User: The target is a glutaredoxin-like protein from Orbiliaceae.

Target sequence: MNTMLRIPVSIPIPVLTPAKFKMPPRIPWSLLRLTFFTKNGCSLCVTAEQNTVSWRLRETGNKAQFKKIDISEPVNEKWHDAYVFDVPVLHLENEQEPSRILKLMHRFTPEEIGAKAKELGFGSPNSNQETKEGHGEEPAGR

Starting minibinder: NSEFIRTMLLALISALNSLEDTNMTLDEILEEAAEDHGLPPDVAAALKAFFEQIKGKYSREEQIEIVKENIEIWREMLKQ

Folding the sequences together gives this model.
């Protein structure tokens, strides 16, 4: 039986202030760290790497950090023991939240990578959709 | 032998990773490891028998704890 916690009667009611409800600043892509785990002879890893590299270029302009770890190499024995039956594995981290690592495993698409990045706060809610104002047509191109 | 024990340990670690980080069922976890990662047939058979013992009897949270306990047991066997 839980001890009843005392809740102060004077708990402040939240007051809406314009500064507190401003749209949050967009987290720069350079704070996103991608770590891709692979091994020799892993055809699934080839596809997942292509998906990751393509997403990183298209969505972040290659500003997200990218590191590839080959678990077949002896220096990576700890990662081999962790992931030999799971690769490809992708870790997503926000450098400002170092204790929080999101993971994708086995098979993952650019859309799934984007969803995990969004979970970490990247790619603000309104910036991934280009909504053109109905202004003019494209000028005569070449 | 120690290679079998090590391979079982690593397969259990992979199962834990999938149980914690994906929505995969135990059947899907076994199939993925066996088909995509070349799990040896004797390890695959042992893992299948183990999964059949807990499939349908335990919640996913309980299965995670059971796998964690087995990881420690197999890790101790490897030390000996």
């Amino acid at each position: 039986m839980n001890t009843m916690l005392r809740i102060p009667v004077s708990i402040p009611i939240p007051v809406l202030t314009p500064a507190k409800f401003k749209m949050p600043p967009r987290i720069p892509w350079s704070l996103l760290r991608l770590t891709f785990f692979t091994k020799n002879g892993c055809s699934l890893c080839v596809t997942a790497e292509q998906n990751t590299v393509s997403w990183r270029l298209r969505e972040t302009g290659n500003k997200a950090q990218f590191k590839k770890i080959d678990i077949s190499e002896p220096v990576n024995e700890k990662w081999h023991d962790a992931y030999v039956f799971d690769v490809p594995v992708l870790h997503l981290e926000n450098e400002q939240e170092p204790s929080r690592i999101l993971k994708l495993m086995h098979r993952f698409t650019p859309e799934e990578i984007g969803a995990k990045a969004k979970e970490l706060g990247f790619g603000s809610p309104n910036s991934n959709q280009e909504t053109k104002e109905g202004h003019g047509e494209e000028p005569a191109g070449r | 032998n120690s290679e079998f024990i090590r391979t079982m340990l690593l397969a259990l670690i992979s199962a834990l990773n999938s149980l914690e980080d994906t929505n995969m069922t135990l059947d899907e976890i076994l199939e993925e490891a066996a088909e995509d990662h070349g799990l040896p047939p004797d390890v695959a058979a042992a893992l299948k028998a183990f999964f059949e013992q807990i499939k349908g009897k335990y919640s996913r949270e309980e299965q995670i704890e059971i796998v964690k306990e087995n990881i420690e047991i197999w890790r101790e066997m490897l030390k000996q």

All structures and binding effects discussed here are computed predictions, not laboratory measurements.

What do the binder swaps A33K and W74Y do in the first round?

Model: Neither Ala33 in helix 2 nor Trp74 in helix 4 has a steady contact with the target. With both swapped, computed binding goes up sharply, making this the best design so far. Lys33 forms a salt bridge with target Asp86 and hydrogen bonds to target His106 and the Phe85 backbone, while Tyr74 finds no partner. The long, positive lysine plausibly reaches polar groups that alanine cannot, though the two swaps are not tested separately.

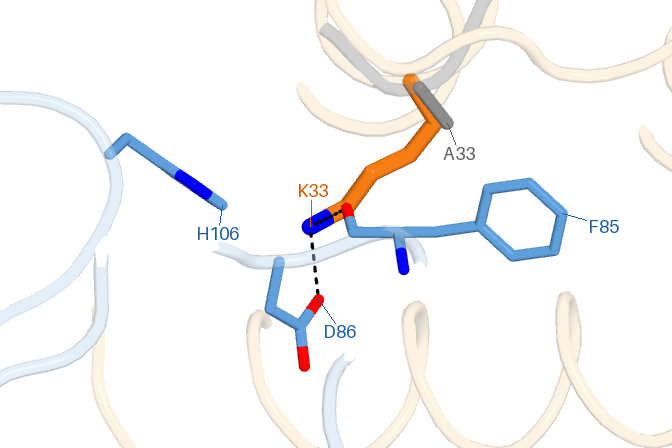
A33K is shown with the old side chain in gray, the new one in orange, and target Phe85, Asp86 and His106 in blue. Each close-up shows one of several predicted models, with close polar atoms joined by dashes; the text follows the consensus of the predictions, so the two can differ.

User: What about adding S18Q and D36I?

Model: Ser18 in helix 1 only grazes target Met105 and His106, while Asp36 in helix 2 forms a salt bridge with target Arg107. The pair is strongly disfavored by the calculation and is dropped. No reliable bound arrangement emerges, so the new contacts are unknown. Losing the charge pair may contribute, as may crowding by the longer glutamine.

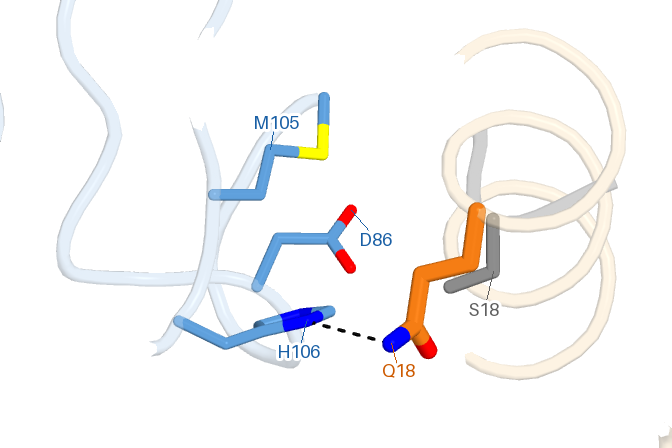
S18Q is shown with target Asp86, Met105 and His106.

User: How do L10F and E32R fare?

Model: Leu10 in helix 1 rests against target Asp81, Val84 and Phe85. Glu32 in helix 2 touches target His106 and pairs with Arg107. The modelled interaction gets much weaker than in the best design so far. Phe10 keeps the same neighbors, and Arg32 still touches the histidine but loses the salt bridge. A positive charge near the target's arginine is a likely liability, although the bulkier ring could also cost something.

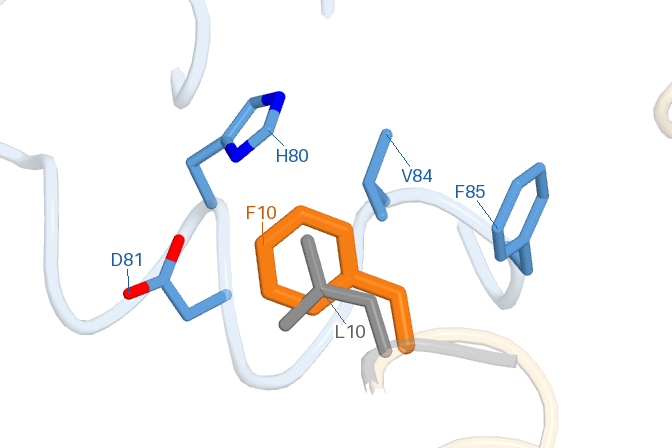
L10F appears beside target His80, Asp81, Val84 and Phe85.

User: And the round with D21L and E32Q?

Model: Asp21 in helix 1 makes a salt bridge with target Lys103, as Glu32 does with target Arg107. Computed binding goes down steeply, so both acids stay. Leu21 lies against target Lys103 and Met105, and Gln32 hydrogen bonds to target His106. These neutral contacts apparently cannot make up for the lost charge pairs.

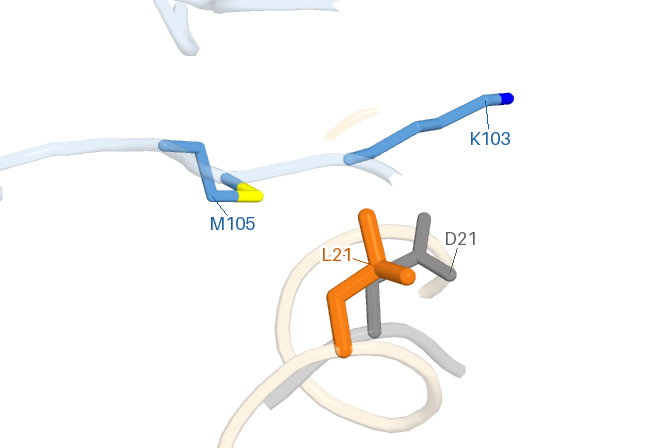
D21L is drawn with target Lys103 and Met105.

User: What happens with K33M and H37I?

Model: Lys33 links target Phe85, Asp86 and His106. His37, in the loop after helix 2, hydrogen bonds to the target backbone at Phe85 and Val87 and touches Phe85 and His106. This variant is expected to be a far weaker binder and is set aside. Its placement on the target is uncertain, but neither hydrophobic side chain could supply the original hydrogen bonds, which may explain the loss.

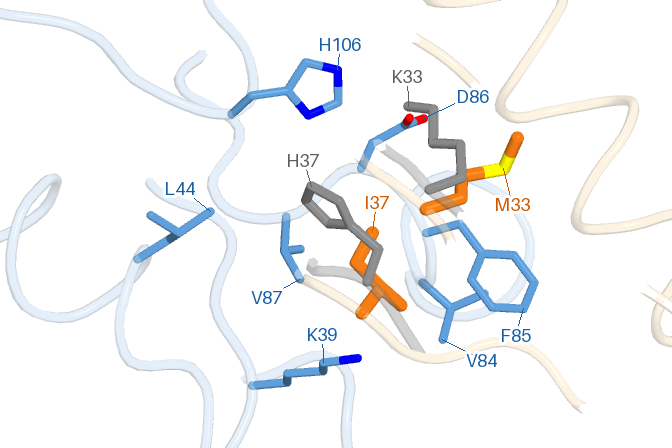
K33M and H37I are shown with target residues including Phe85, Asp86, Val87 and His106.

User: What does N17V do alone?

Model: Asn17 in helix 1 hydrogen bonds to target Asp86 and the backbone of Ala82. The calculation heavily disfavors the swap, so asparagine remains. The complex cannot be modelled with confidence. Valine has no amide to donate or accept hydrogen bonds, which suggests that this position depends on polar contacts.

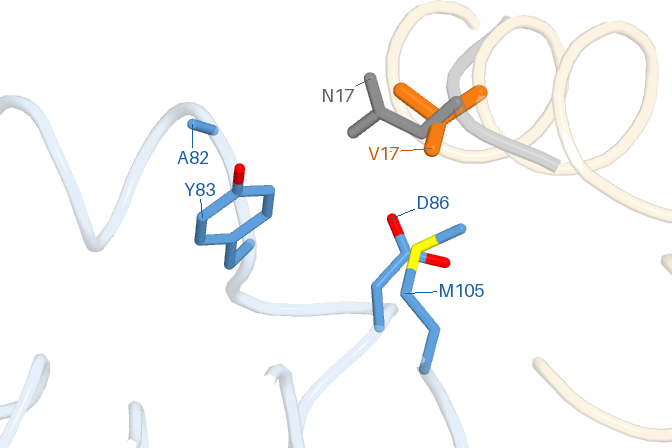
N17V appears with target Ala82, Tyr83, Asp86 and Met105.

User: How about E32M with D36H?

Model: Glu32 and Asp36, a helical turn apart, both form salt bridges with target Arg107. Replacing them makes the modelled interaction much weaker, and neither swap is kept. Met32 touches target His106, while His36 touches target Leu44 and hydrogen bonds to Arg107. The arginine probably prefers negative partners, and extra contacts elsewhere, such as binder Ser18 bonding to target His106, do not compensate.

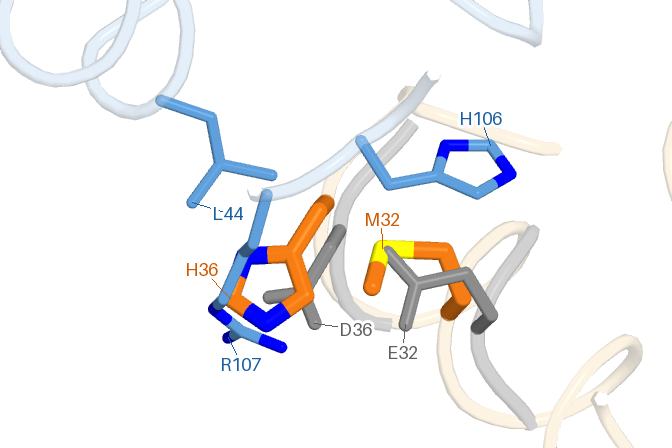
E32M and D36H are drawn with target Leu44, His106 and Arg107.

User: What comes of R6Q and A11M?

Model: Both sit in helix 1, where Arg6 forms a salt bridge with target Asp81 and Ala11 just brushes target Phe85. Computed binding goes down, leaving the best design so far unchanged. Met11 does settle against the phenylalanine, but Gln6 has no lasting contact. Binder Glu32 also loses its bridge to target Arg107, and binder Lys33 its bond to target His106. The polar losses seem to outweigh the added packing.

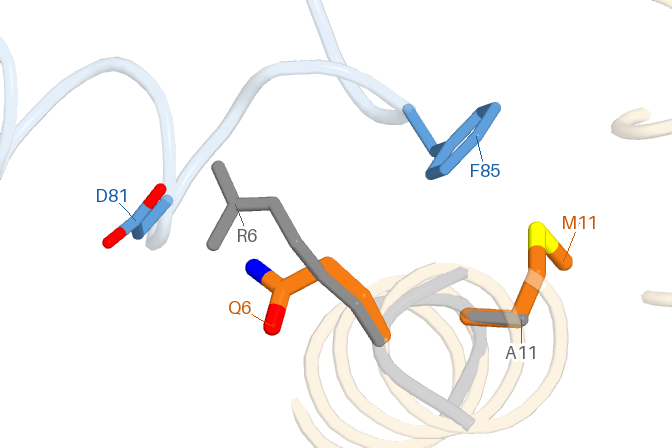
R6Q and A11M are shown with target Asp81 and Phe85, with the old binder laid onto the new pose.

User: What about S14I and H37I?

Model: Ser14 in helix 1 hydrogen bonds to target Asp86 and the Phe85 backbone, and His37 bonds to the target backbone on either side of Asp86. The combination is strongly disfavored by the calculation and discarded. There is no trustworthy pose to inspect. Isoleucine probably suits this polar patch poorly, but both rounds with H37I include another swap, so its own share is unclear.

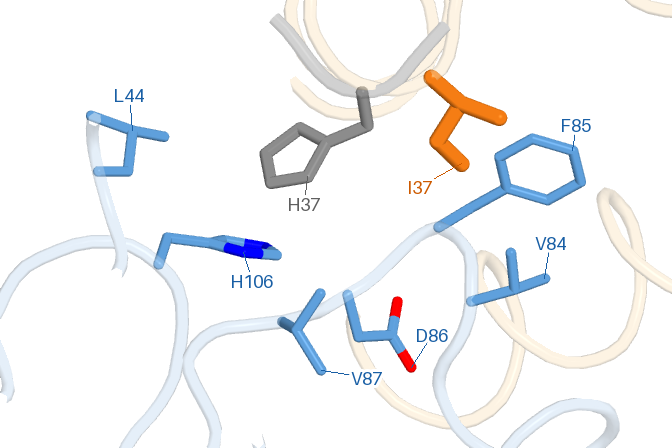
H37I is shown near target Phe85, Asp86, Val87 and His106, with the variant laid onto the earlier design's pose.

User: What does D42N do?

Model: Asp42 in helix 3 has no steady contact with the target. The modelled interaction gets stronger, and D42N joins A33K and W74Y in the best design so far. Asn42 does not engage the target either, although binder Met24 now touches target His106. The swap removes a negative charge, but the contacts offer no clear explanation for the gain.

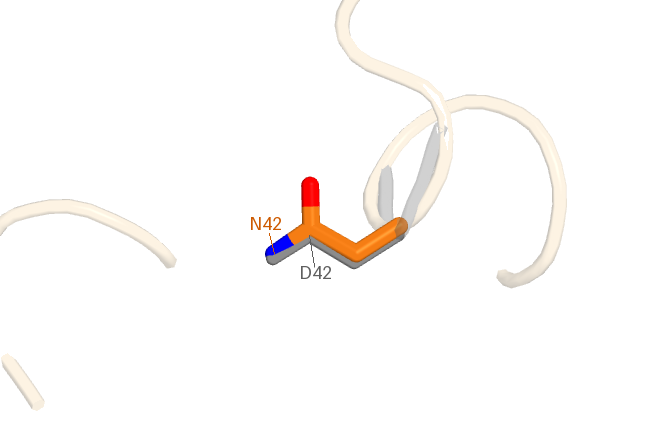
D42N is shown with no target residue close enough to draw.

User: And I13M on that design?

Model: Ile13 in helix 1 sits against target Ala82. The variant is expected to be a weaker binder, so isoleucine stays. Met13 only skims target Asp81 and Ala82. The stiffer, branched isoleucine may fit this small surface more snugly than flexible methionine does.

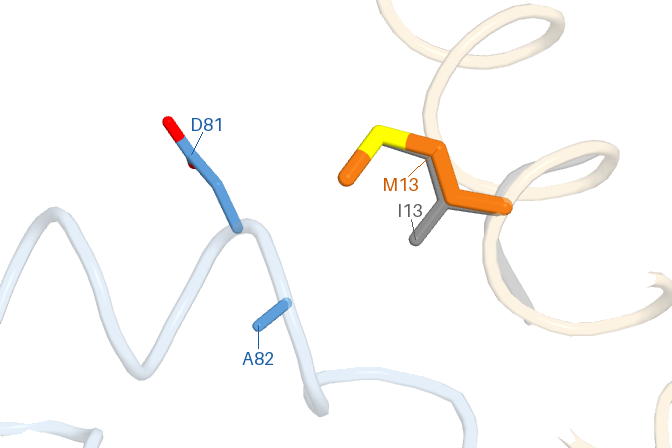
I13M appears beside target Asp81 and Ala82.

User: How does the round with E20D and E72R go?

Model: Glu20 in helix 1 and Glu72 in helix 4 both lack a stable target partner. The pair is favored by the calculation, and both swaps enter the best design so far. Asp20 and Arg72 make no steady target contacts either, so the interface does not explain the result. One swap shortens an acid and the other reverses a charge, and neither can be credited alone.

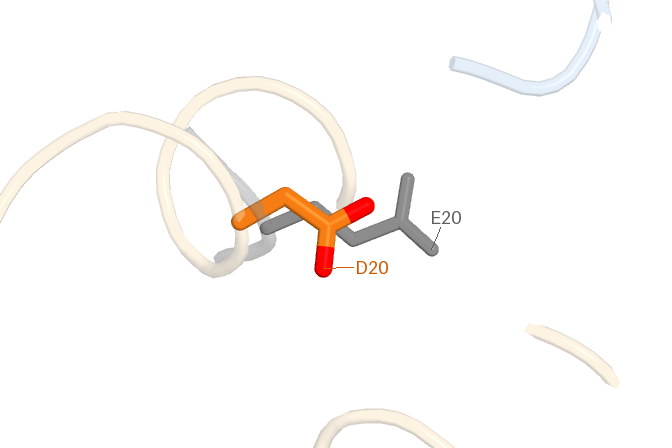
E20D is shown without target residues, as none lies near enough.

User: What does N17V do in this updated background?

Model: Asn17 still hydrogen bonds to target Asp86 and the Ala82 backbone, and also rests against that aspartate. Computed binding again goes down sharply, and the swap is rejected. This time there is a pose to read: Val17 touches target Met105 but makes neither hydrogen bond, and binder Ile13, Thr22 and Met24 lose their target contacts. The amide therefore seems to help seat the surrounding interface.

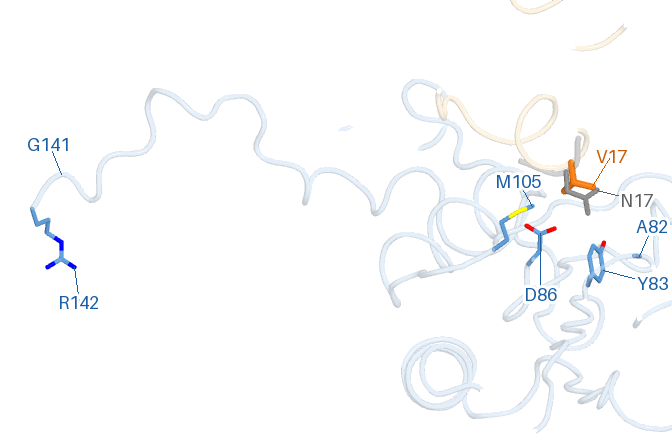
N17V is drawn with target residues including Ala82, Tyr83, Asp86 and Met105.

User: What about K33R?

Model: Lys33 pairs with target Asp86 and hydrogen bonds to target His106 and the Phe85 backbone. The modelled interaction gets far weaker, so lysine is retained. Arg33 preserves the salt bridge and the backbone bond but misses the histidine, and binder Ile13, Thr22 and Met24 again lose contact. Charge alone appears insufficient: arginine's broad, flat tip may fit less well than lysine's compact one.

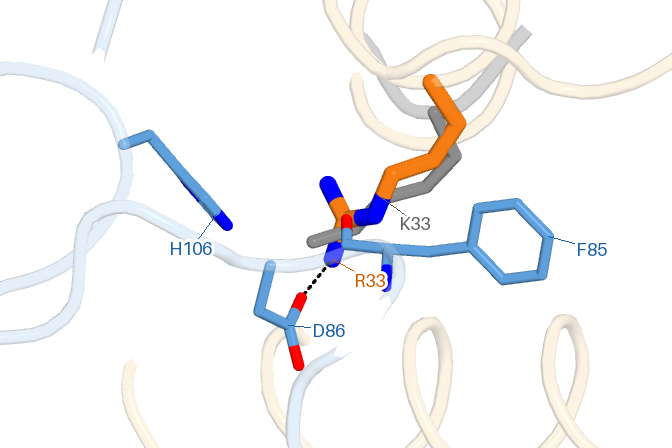
K33R is shown with target Phe85, Asp86 and His106.

User: How does E32Y fare?

Model: Glu32 lies against target His106 and bridges to Arg107. Tyrosine here is expected to give a much weaker binder and is not adopted. Tyr32 keeps the histidine contact but has no charge to offer the arginine. Binder His37 also loses touch with target His106, and binder Pro40 with target Phe85. As a lone swap, this points more directly to the value of the salt bridge.

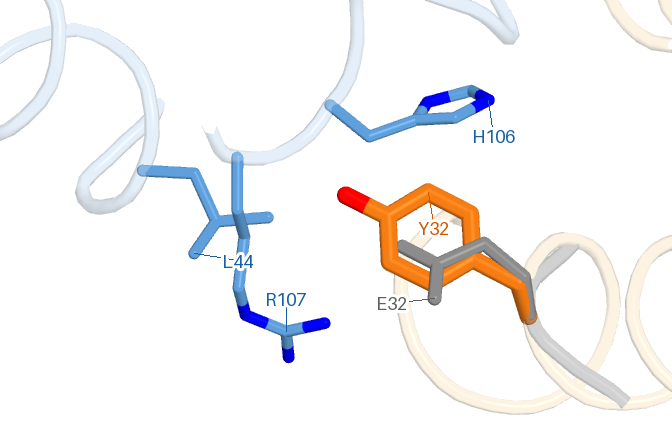
E32Y appears with target Leu44, His106 and Arg107, with the old binder laid onto the new pose.

User: And E32H?

Model: The starting point is again Glu32, contacting target His106 and Arg107. The calculation strongly disfavors histidine, so glutamate stays. His32 touches and hydrogen bonds to target His106, but the salt bridge is gone. Every replacement tried here keeps the histidine contact and loses the arginine, suggesting that negative charge is what counts.

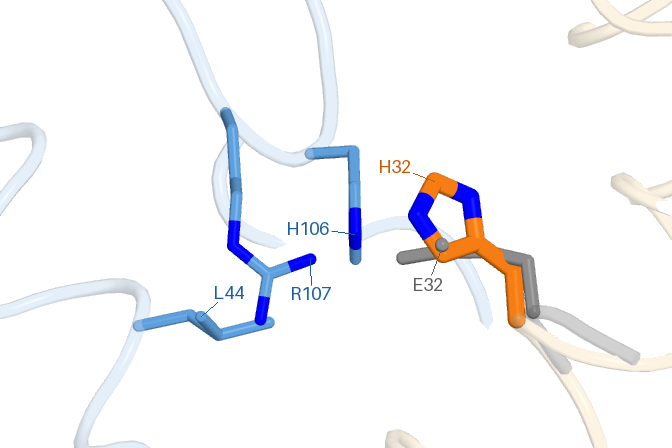
E32H is drawn with target Leu44, His106 and Arg107.

User: What happens with D21M and K33Y?

Model: In the best design so far, Asp21 rests against target Lys103 and Met105, and Lys33 ties together target Phe85, Asp86 and His106. Computed binding goes down a long way, and neither swap is kept. The prediction settles on no dependable pose. A bulky, neutral tyrosine could not reproduce lysine's salt bridge, though Met21 may share the blame.

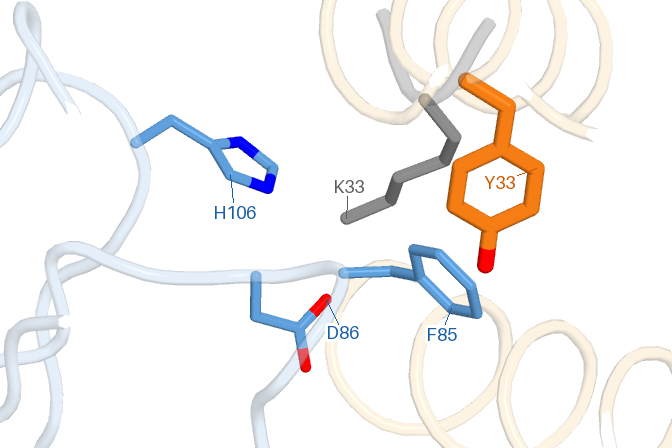
K33Y is shown with target Phe85, Asp86 and His106, with the variant laid onto the earlier design's pose.

User: Which design is best overall, and what does this target want from a binder?

Model: The best carries E20D, A33K, D42N, E72R and W74Y, and is expected to be a far stronger binder than the starting design, with a confidently predicted interface.

Its sequence is: NSEFIRTMLLALISALNSLDDTNMTLDEILEEKAEDHGLPPNVAAALKAFFEQIKGKYSREEQIEIVKENIRIYREMLKQ

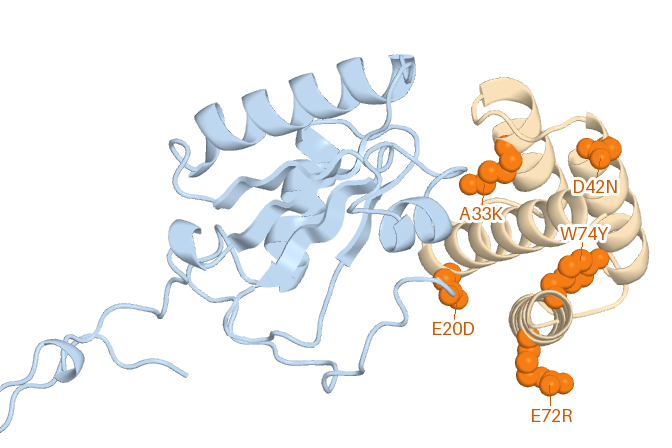
The whole final complex shows the target in pale blue and the binder in pale orange, with side chains that differ from the start as orange spheres.

The predictions favor precise polar contacts around the target loop from Phe85 to Val87. On the binder, that means lysine at position 33 and asparagine at 17, each supported by single swaps. Binder Ser14 and His37 add hydrogen bonds to the same loop, though their evidence comes from paired swaps. Acids are favored opposite target Arg107, most clearly binder Glu32 and probably Asp36, while binder Asp21 seems worth keeping near target Lys103, as does binder Arg6 near target Asp81.

Around this polar center, binder Thr7, Leu10, Leu39 and Pro40 cover target Phe85, and branched Ile13 suits target Ala82. Swaps away from the interface can also raise computed binding, for unclear reasons. The predictions argue against trading salt bridges or hydrogen bonds for hydrophobic bulk, and against assuming that a similar side chain, such as arginine for lysine, will do the same job.